Designing a minibinder for a Bastillevirus helix-turn-helix binding domain protein

The site on this Bastillevirus helix-turn-helix binding domain protein mixes aromatic and aliphatic side chains with charged ones, and includes a loop whose backbone is open to hydrogen bonding. A binder has to cover the greasy surface while leaving each polar group a partner or access to water.

Target sequence: MIYKNKEVVLRLRKVRLDRNIDIPELCQKLNVSYSTVSNWERGLRFPRKDKLMQLEDMFNMNYRDLFAELSDEEVRGLKDKK

Starting minibinder, 66 residues: MSEIERRLRARYMRPDGDTPPPGAVFEDGLDPELFASASPAERREMFRILRRFFFRYVENERRRLQ

All structures and binding outcomes described here are computed, not measured. At the start, the binder's Phe26, Glu27 and Leu30 lie along the target loop from Leu44 to Arg48. The binder's third helix lays Phe47, Leu50, Arg51, Phe54, Phe55 and Val58 across a surface that includes target Val8, Phe46, Leu52, Tyr63 and Phe67. Swaps are always in the binder, and each mutant is built on and compared with the best design so far, the working design.

The first mutant is Val25Asp/Phe35Tyr/Arg48Lys. Val25, in the loop, has no steady contact; Phe35, in the second helix, rests on target Leu44; and Arg48, in the third, pairs with target Glu69. The swaps are predicted to be affinity-enhancing, and this becomes the working design. Asp25 forms a salt bridge with target Arg48, Tyr35 stays on target Leu44, and Lys48 almost lets go. Binder Glu27 gains hydrogen bonds to target Trp40 and the Phe46 backbone. A better anchored loop may outweigh the salt bridges lost by the third helix.

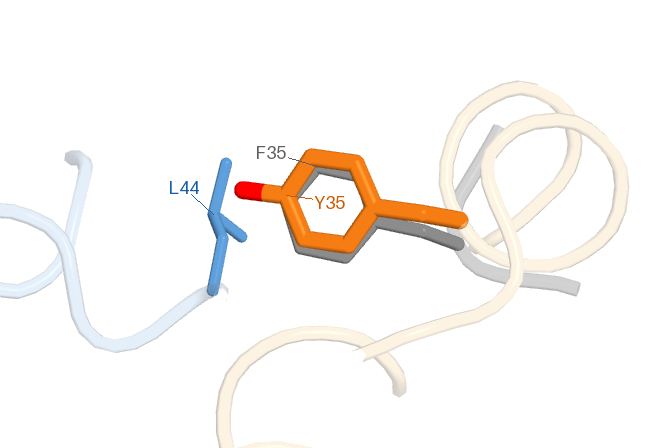
Phe35Tyr beside target Leu44, with the old side chain gray, the new one orange and the target blue. Each close-up shows one of several predicted models, with close polar atoms joined by dashes; only those that persist from model to model count as bonds in the text.

Glu27Ile/Phe47Trp replaces the glutamate bonded to target Trp40, Arg45 and Phe46, and the ring lying against target Val8, Leu10, Gly43, Phe46 and Glu69. Predicted affinity is severely compromised. Ile27 retains only a backbone bond, and binder Asp25 and Phe26 lose their polar links, while Trp47 keeps most of the old packing. A loosened loop is a likely cause, though the larger ring may contribute.

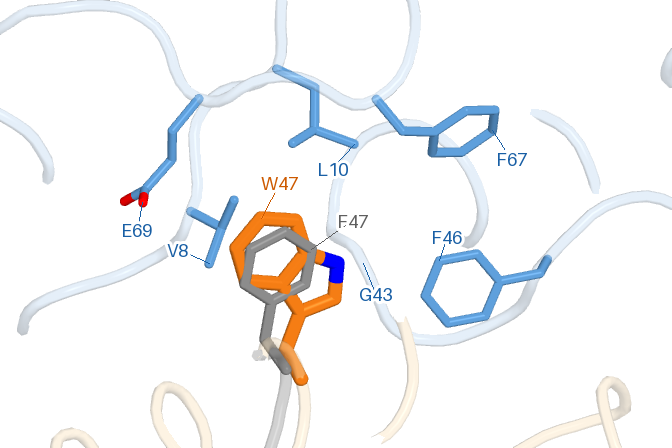
Phe47Trp among target Val8, Leu10, Gly43 and Phe46.

In Asp28Glu/Ser37Ala, the original loop aspartate grazes target Arg45, and the second-helix serine has no steady contact. Following these swaps, the target is predicted to be bound far worse than by the working design. Neither new residue gains a partner, and binder Glu27 loses its bond to target Trp40. The contacts do not explain so large a drop.

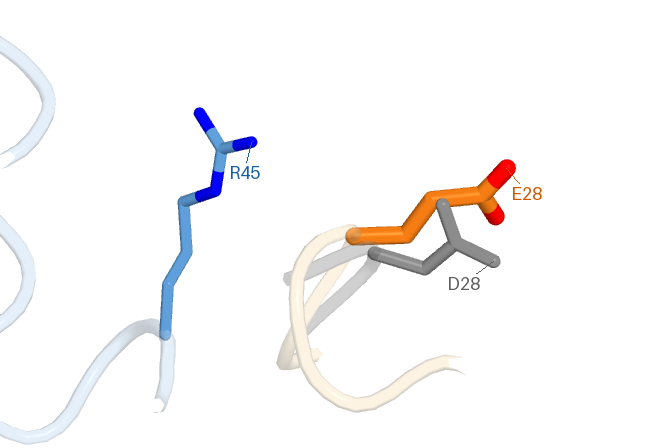
Asp28Glu near target Arg45.

Asp28Gln/Pro40Thr changes the same aspartate along with a third-helix proline that sits against target Asn5. This mutant's computed affinity sinks far below that of the working design. Thr40 shifts to target Lys6, and Gln28 stays peripheral. Binder Glu27 leaves target Trp40 and Pro47 and takes over from Asp25 as the partner of target Arg48. The rearranged loop or the loss of proline's rigidity could be responsible.

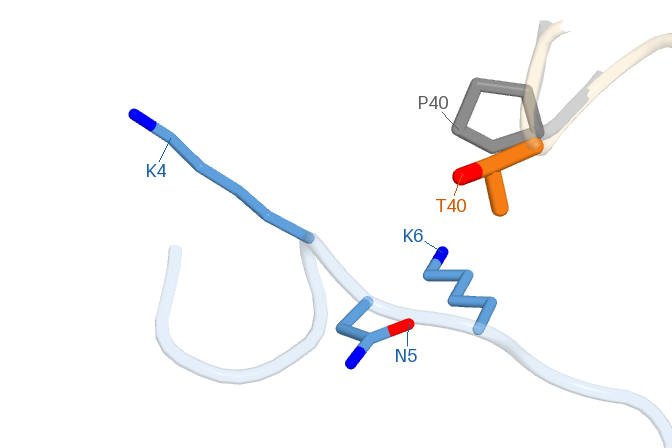
Pro40Thr with target Lys4, Asn5 and Lys6.

Glu27Met/Glu59Leu exchanges two acids, one bonded to target Trp40 and the other, on the third helix, paired with target Arg64. With these swaps, the binder is expected to bind less avidly. Met27 only leans on target Phe46, and Leu59 just brushes target Tyr63. Hydrophobic side chains cannot reproduce the carboxylates' polar bonds, which probably accounts for the loss.

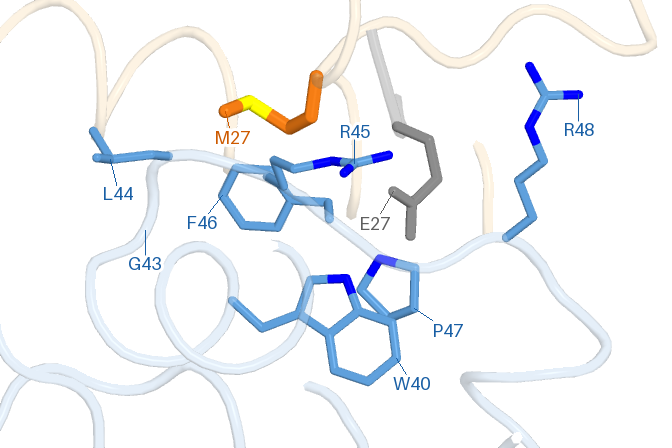
Glu27Met with target Trp40 and the loop from Gly43 to Arg48.

Glu59Ser/Leu65Arg alters the partner of target Arg64 and a leucine near the binder's end that hardly reaches target Lys49. The prediction marks the pair as strongly affinity-reducing. Ser59 makes only glancing contact, and Arg65 finds no steady partner. The missing salt bridge may matter, as may extra positive charge near a target lysine.

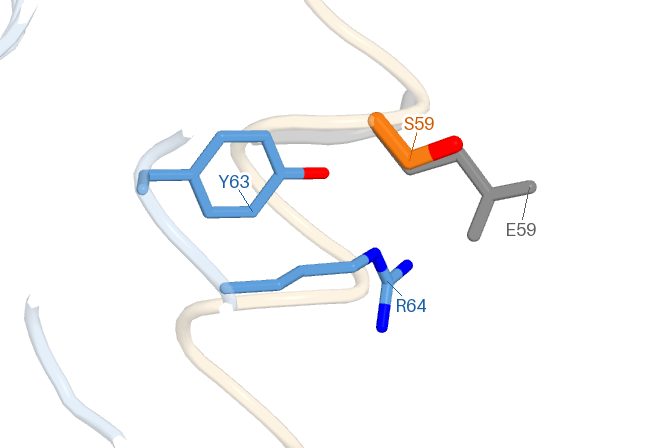
Glu59Ser beside target Tyr63 and Arg64.

Phe47Asp/Leu65Asp puts acids in place of the ring against target Val8 and Leu10 and the leucine near target Lys49. Modelled affinity is heavily compromised. Asp65 does pair with that lysine, but Asp47 abandons the hydrophobic patch, and the binder loop loses its bond to target Trp40. An exposed salt bridge probably cannot repay the loss of aromatic packing.

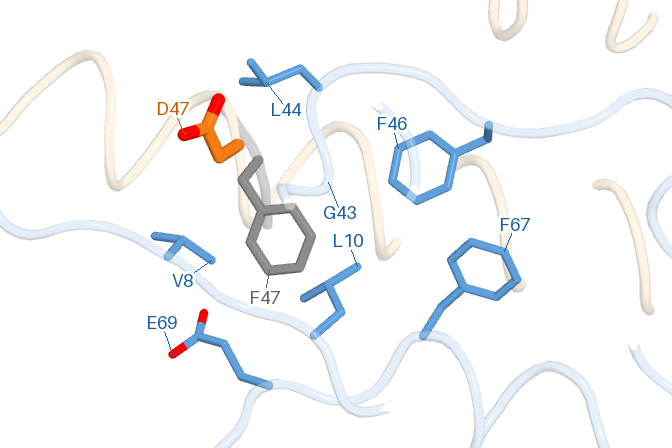
Phe47Asp with target Val8, Leu10, Leu44 and Phe46.

Asp25Glu/Leu30Pro/Tyr35Leu involves the partner of target Arg48 and both residues resting on target Leu44, to which Leu30 also makes a backbone hydrogen bond. After these swaps, the target is expected to be bound worse than by the working design. The salt bridge disappears, and Pro30 and Leu35 scarcely reach the target. Proline has no amide hydrogen and restricts the backbone, which may disrupt the pairing, but all three swaps give up contacts.

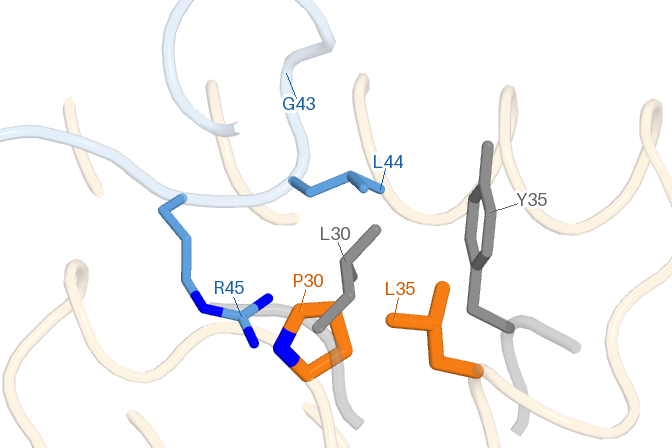
Leu30Pro and Tyr35Leu near target Gly43, Leu44 and Arg45.

Glu27Tyr/Pro40Thr/Arg51Met changes the residues touching target Trp40 and Asn5, plus an arginine that lies across target Phe46 and Phe67 and bonds to the latter's backbone. Predicted affinity falls far below the working design's. Tyr27 and Met51 hold only target Phe46, Thr40 makes little contact, and binder Phe26 and Leu30 lose their backbone bonds. Loop and helix both appear to loosen.

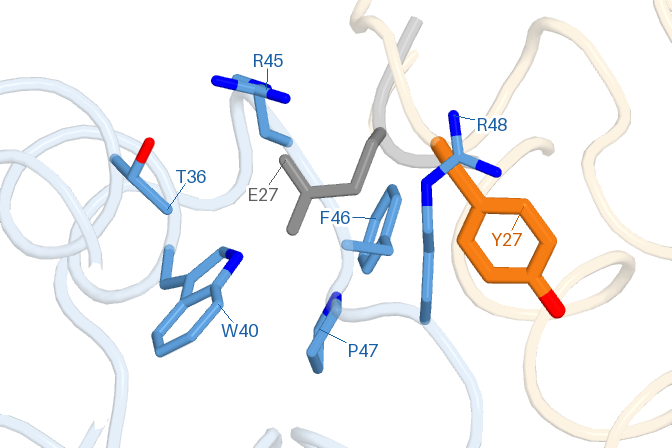
Glu27Tyr with target Trp40, Arg45, Phe46 and Arg48.

Asp28Glu/Arg51Gln lengthens the acid near target Arg45 and replaces the arginine on target Phe46 and Phe67. With this pair, the modelled binder holds the target far less avidly. Gln51 preserves the backbone hydrogen bond but covers neither ring, and binder Glu27 loses its bond to target Trp40. This suggests that arginine's long, flat-ended side chain offers more than a hydrogen bond.

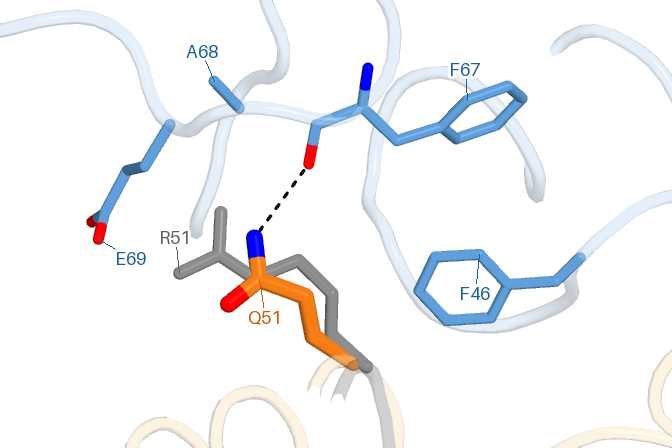
Arg51Gln beside target Phe46, Phe67, Ala68 and Glu69.

Phe26Trp/Arg51Ala swaps that same arginine and a loop residue that meets target Phe46 through both packing and a backbone bond. The combination is computed to be sharply affinity-reducing. Trp26 keeps both interactions, whereas Ala51 hardly reaches the target, and binder Glu27 loses bonds to target Trp40 and Phe46. Shortening the arginine is the likelier cause, though tryptophan may disturb the loop.

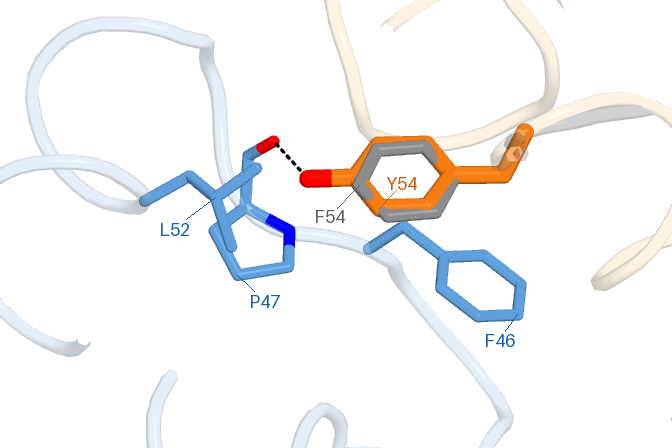
Phe54Tyr with target Phe46, Pro47 and Leu52.

Asp25Glu/Phe26Asp/Phe54Tyr, which comes just before Phe26Trp/Arg51Ala in the series and is built on the same working design, changes the loop partners of target Arg48 and Phe46, and a helix ring on target Phe46, Pro47 and Leu52. Predicted affinity is compromised. Tyr54 keeps its packing and adds a bond to the backbone of target Pro47, but Glu25 and Asp26 nearly disengage. The weakened loop probably outweighs the new bond.

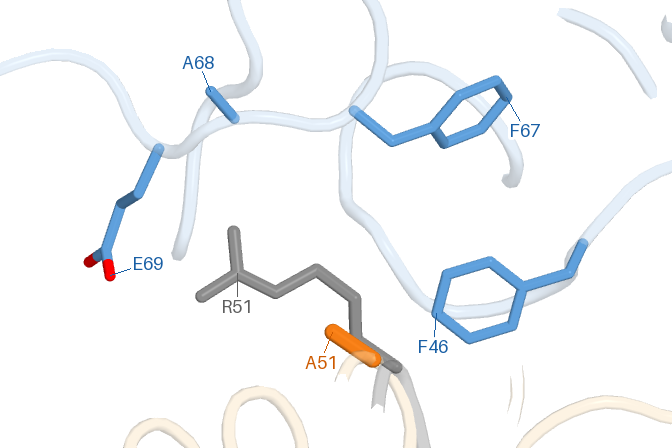
Arg51Ala beside target Phe46 and Phe67.

Phe47Ala/Arg51Gly trims two helix side chains that together span target Val8, Leu10, Phe46 and Phe67. Following these swaps, the target is predicted to be held much more weakly than by the working design. Ala47 reaches only target Val8 and Gly43, and Gly51 contributes almost no contact. Less hydrophobic surface is probably buried, and glycine may also weaken the helix.

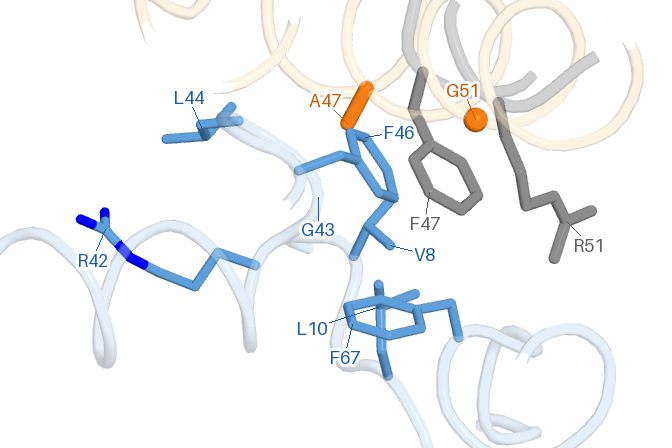
Phe47Ala and Arg51Gly with target Val8, Leu10, Phe46 and Phe67.

In Leu50Phe/Phe54Tyr/Glu59Arg, the first two original residues share target Phe46, and the third pairs with target Arg64. The mutant's computed affinity drops below the working design's. Phe50 adds contact with target Arg45, and Tyr54 bonds to the backbone of target Pro47 while trading target Leu52 for Phe67. Arg59 loses the salt bridge, and the binder loop loses bonds to target Trp40 and Arg48. Charge reversal or crowding of the loop could explain the result.

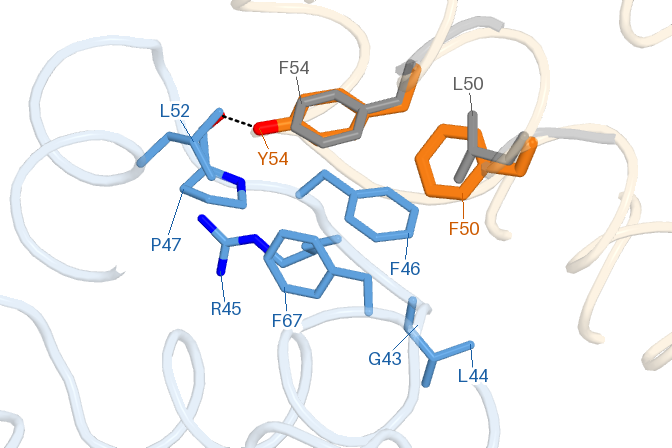
Phe54Tyr and Leu50Phe among target Arg45, Phe46, Pro47, Leu52 and Phe67.

Leu50Phe/Phe54Arg/Val58Phe remodels the helix face covering target Phe46, Pro47, Leu52 and Tyr63. With these swaps, the binder is expected to bind far less avidly. Its placement on the target is too uncertain for contacts to be read. A charge on a hydrophobic surface, flanked by two bulkier residues, plausibly prevents the helix from settling.

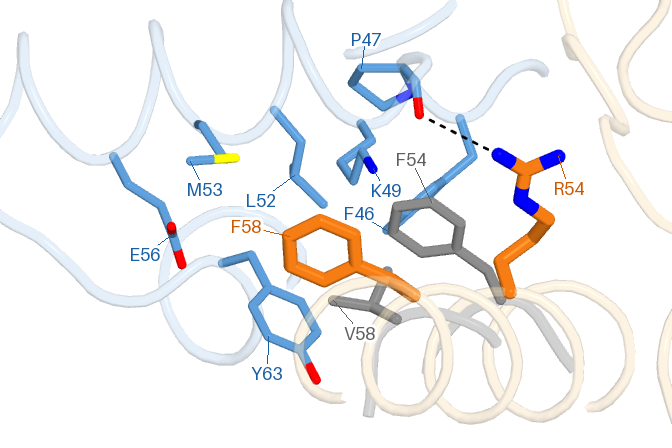
Val58Phe and Phe54Arg with target Phe46, Pro47, Leu52 and Tyr63.

Glu27Ala/Arg51Gln replaces the loop's link to target Trp40 and the arginine across target Phe46 and Phe67. It is predicted to be strongly affinity-reducing. Ala27 retains contact only with target Arg45 and Arg48, and Gln51 again keeps the backbone bond without the packing. Either loss could contribute.

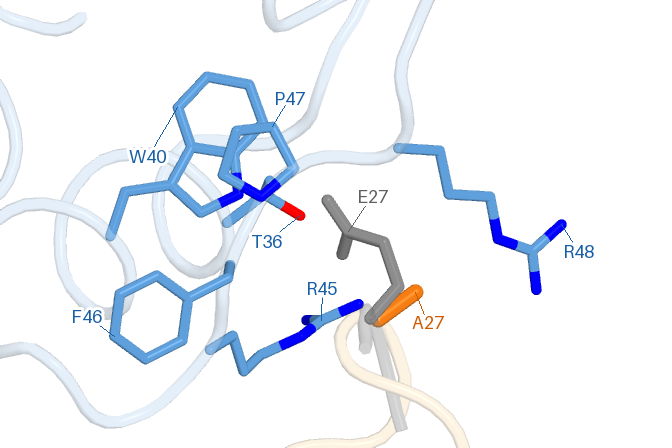
Glu27Ala with target Trp40, Arg45, Phe46 and Arg48.

Lys48Glu/Arg56Leu changes two basic residues on the third helix: the lysine skims target Glu69, and the arginine has no steady contact. Predicted affinity is improved, and both swaps enter the working design. Neither new residue holds the target. Binder Asp25 settles against target Arg48 and binder Phe54 against target Phe67, while binder Phe47 and Arg51 shed some packing. The contacts give no clear explanation, though a less positive binder may suit a site rich in basic residues.

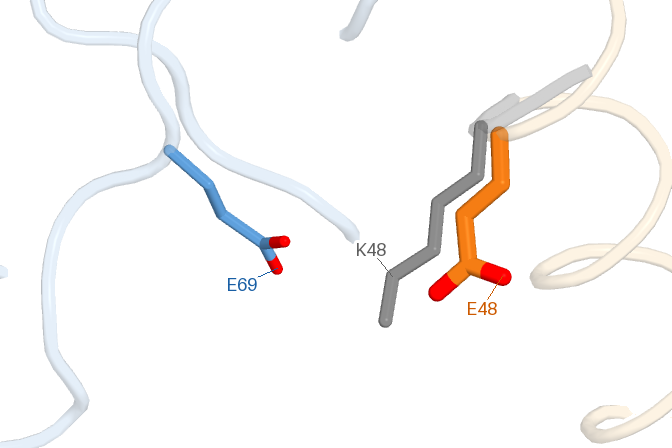
Lys48Glu near target Glu69.

Leu30Ile/Asn60Glu alters the loop leucine that rests on and bonds to target Leu44, and a third-helix asparagine without steady contact. Following these swaps, the target is predicted to be bound better than by the working design, so both are carried forward. Ile30 keeps the backbone bond but not the packing, and Glu60 has no partner. Binder Pro40 and Arg51 regain contact with target Asn5 and Phe67, respectively. Isoleucine may favor an extended backbone, or the added negative charge may help.

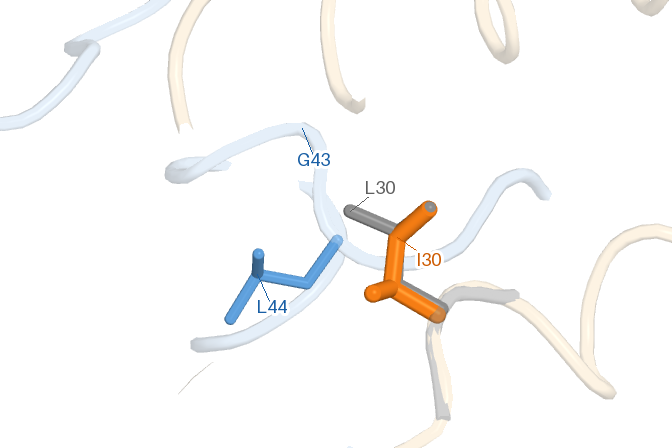
Leu30Ile beside target Gly43 and Leu44.

Gly23Asp/Asp28Glu/Ile49Leu changes two loop positions and one in the third helix, of which only Asp28 even grazes the target, at Arg45. With these swaps, the binder is expected to bind about as before, and the working design stays unchanged. None of the new residues gains a contact. Asp28Glu seems tolerable here, which cautions against blaming it alone for the earlier losses.

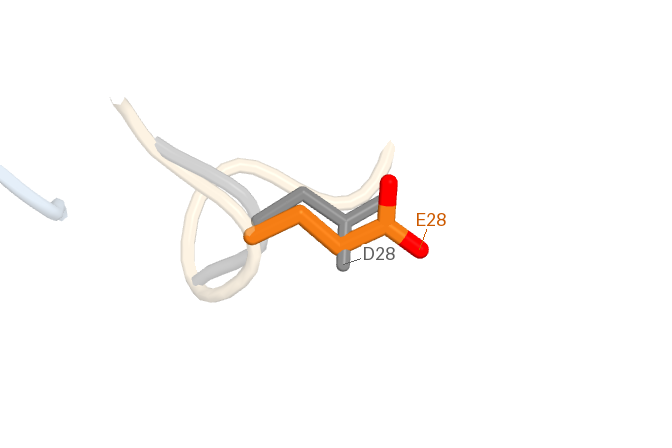
Asp28Glu, with no target residue near enough to be drawn.

The best design overall is the one reached with Leu30Ile/Asn60Glu. It differs from the start by Val25Asp/Leu30Ile/Phe35Tyr/Arg48Glu/Arg56Leu/Asn60Glu, has a confidently modelled interface, and is predicted to bind far better than the starting design.

Final sequence: MSEIERRLRARYMRPDGDTPPPGADFEDGIDPELYASASPAERREMFEILRRFFFLYVEEERRRLQ

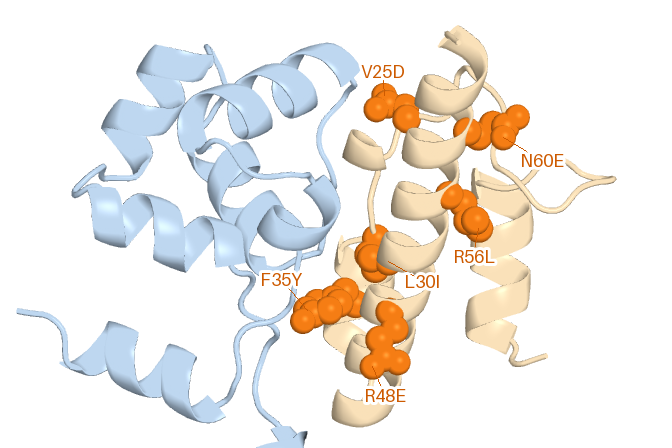
The final complex, with the target pale blue, the binder pale orange and side chains that differ from the start as orange spheres.

The predictions favor a binder whose loop pairs with the backbone of target Leu44 and Phe46, through binder positions 26, 27 and 30. Two acids secure it: aspartate at 25 for target Arg48, and glutamate at 27 for target Trp40. The bond to that tryptophan disappears in most mutants with weaker predicted binding. Phenylalanine at binder position 26, leucine or isoleucine at 30 and an aromatic ring at 35 complete this side.

On the third helix, the predictions favor Phe47 against target Val8 and Leu10, and Arg51 across target Phe46 and Phe67. Binder Leu50, Phe54, Phe55 and Val58 supply hydrophobic cover, while Glu59 and Arg62 pair with target Arg64 and Glu56. Binder positions 55 and 62 are never varied, so their roles rest on contacts alone. Acidic or neutral residues suit the outlying positions 48, 56 and 60, although added negative charge does not always help.

The predictions argue against replacing binder Glu27, Phe47, Arg51 or Glu59, lengthening Asp25, placing proline at 30, or adding charge or bulk to the hydrophobic helix face. Every mutant combines swaps, so these preferences are inferences, firmest at binder positions 27, 47 and 51, where chemically varied replacements all accompany weaker predicted binding.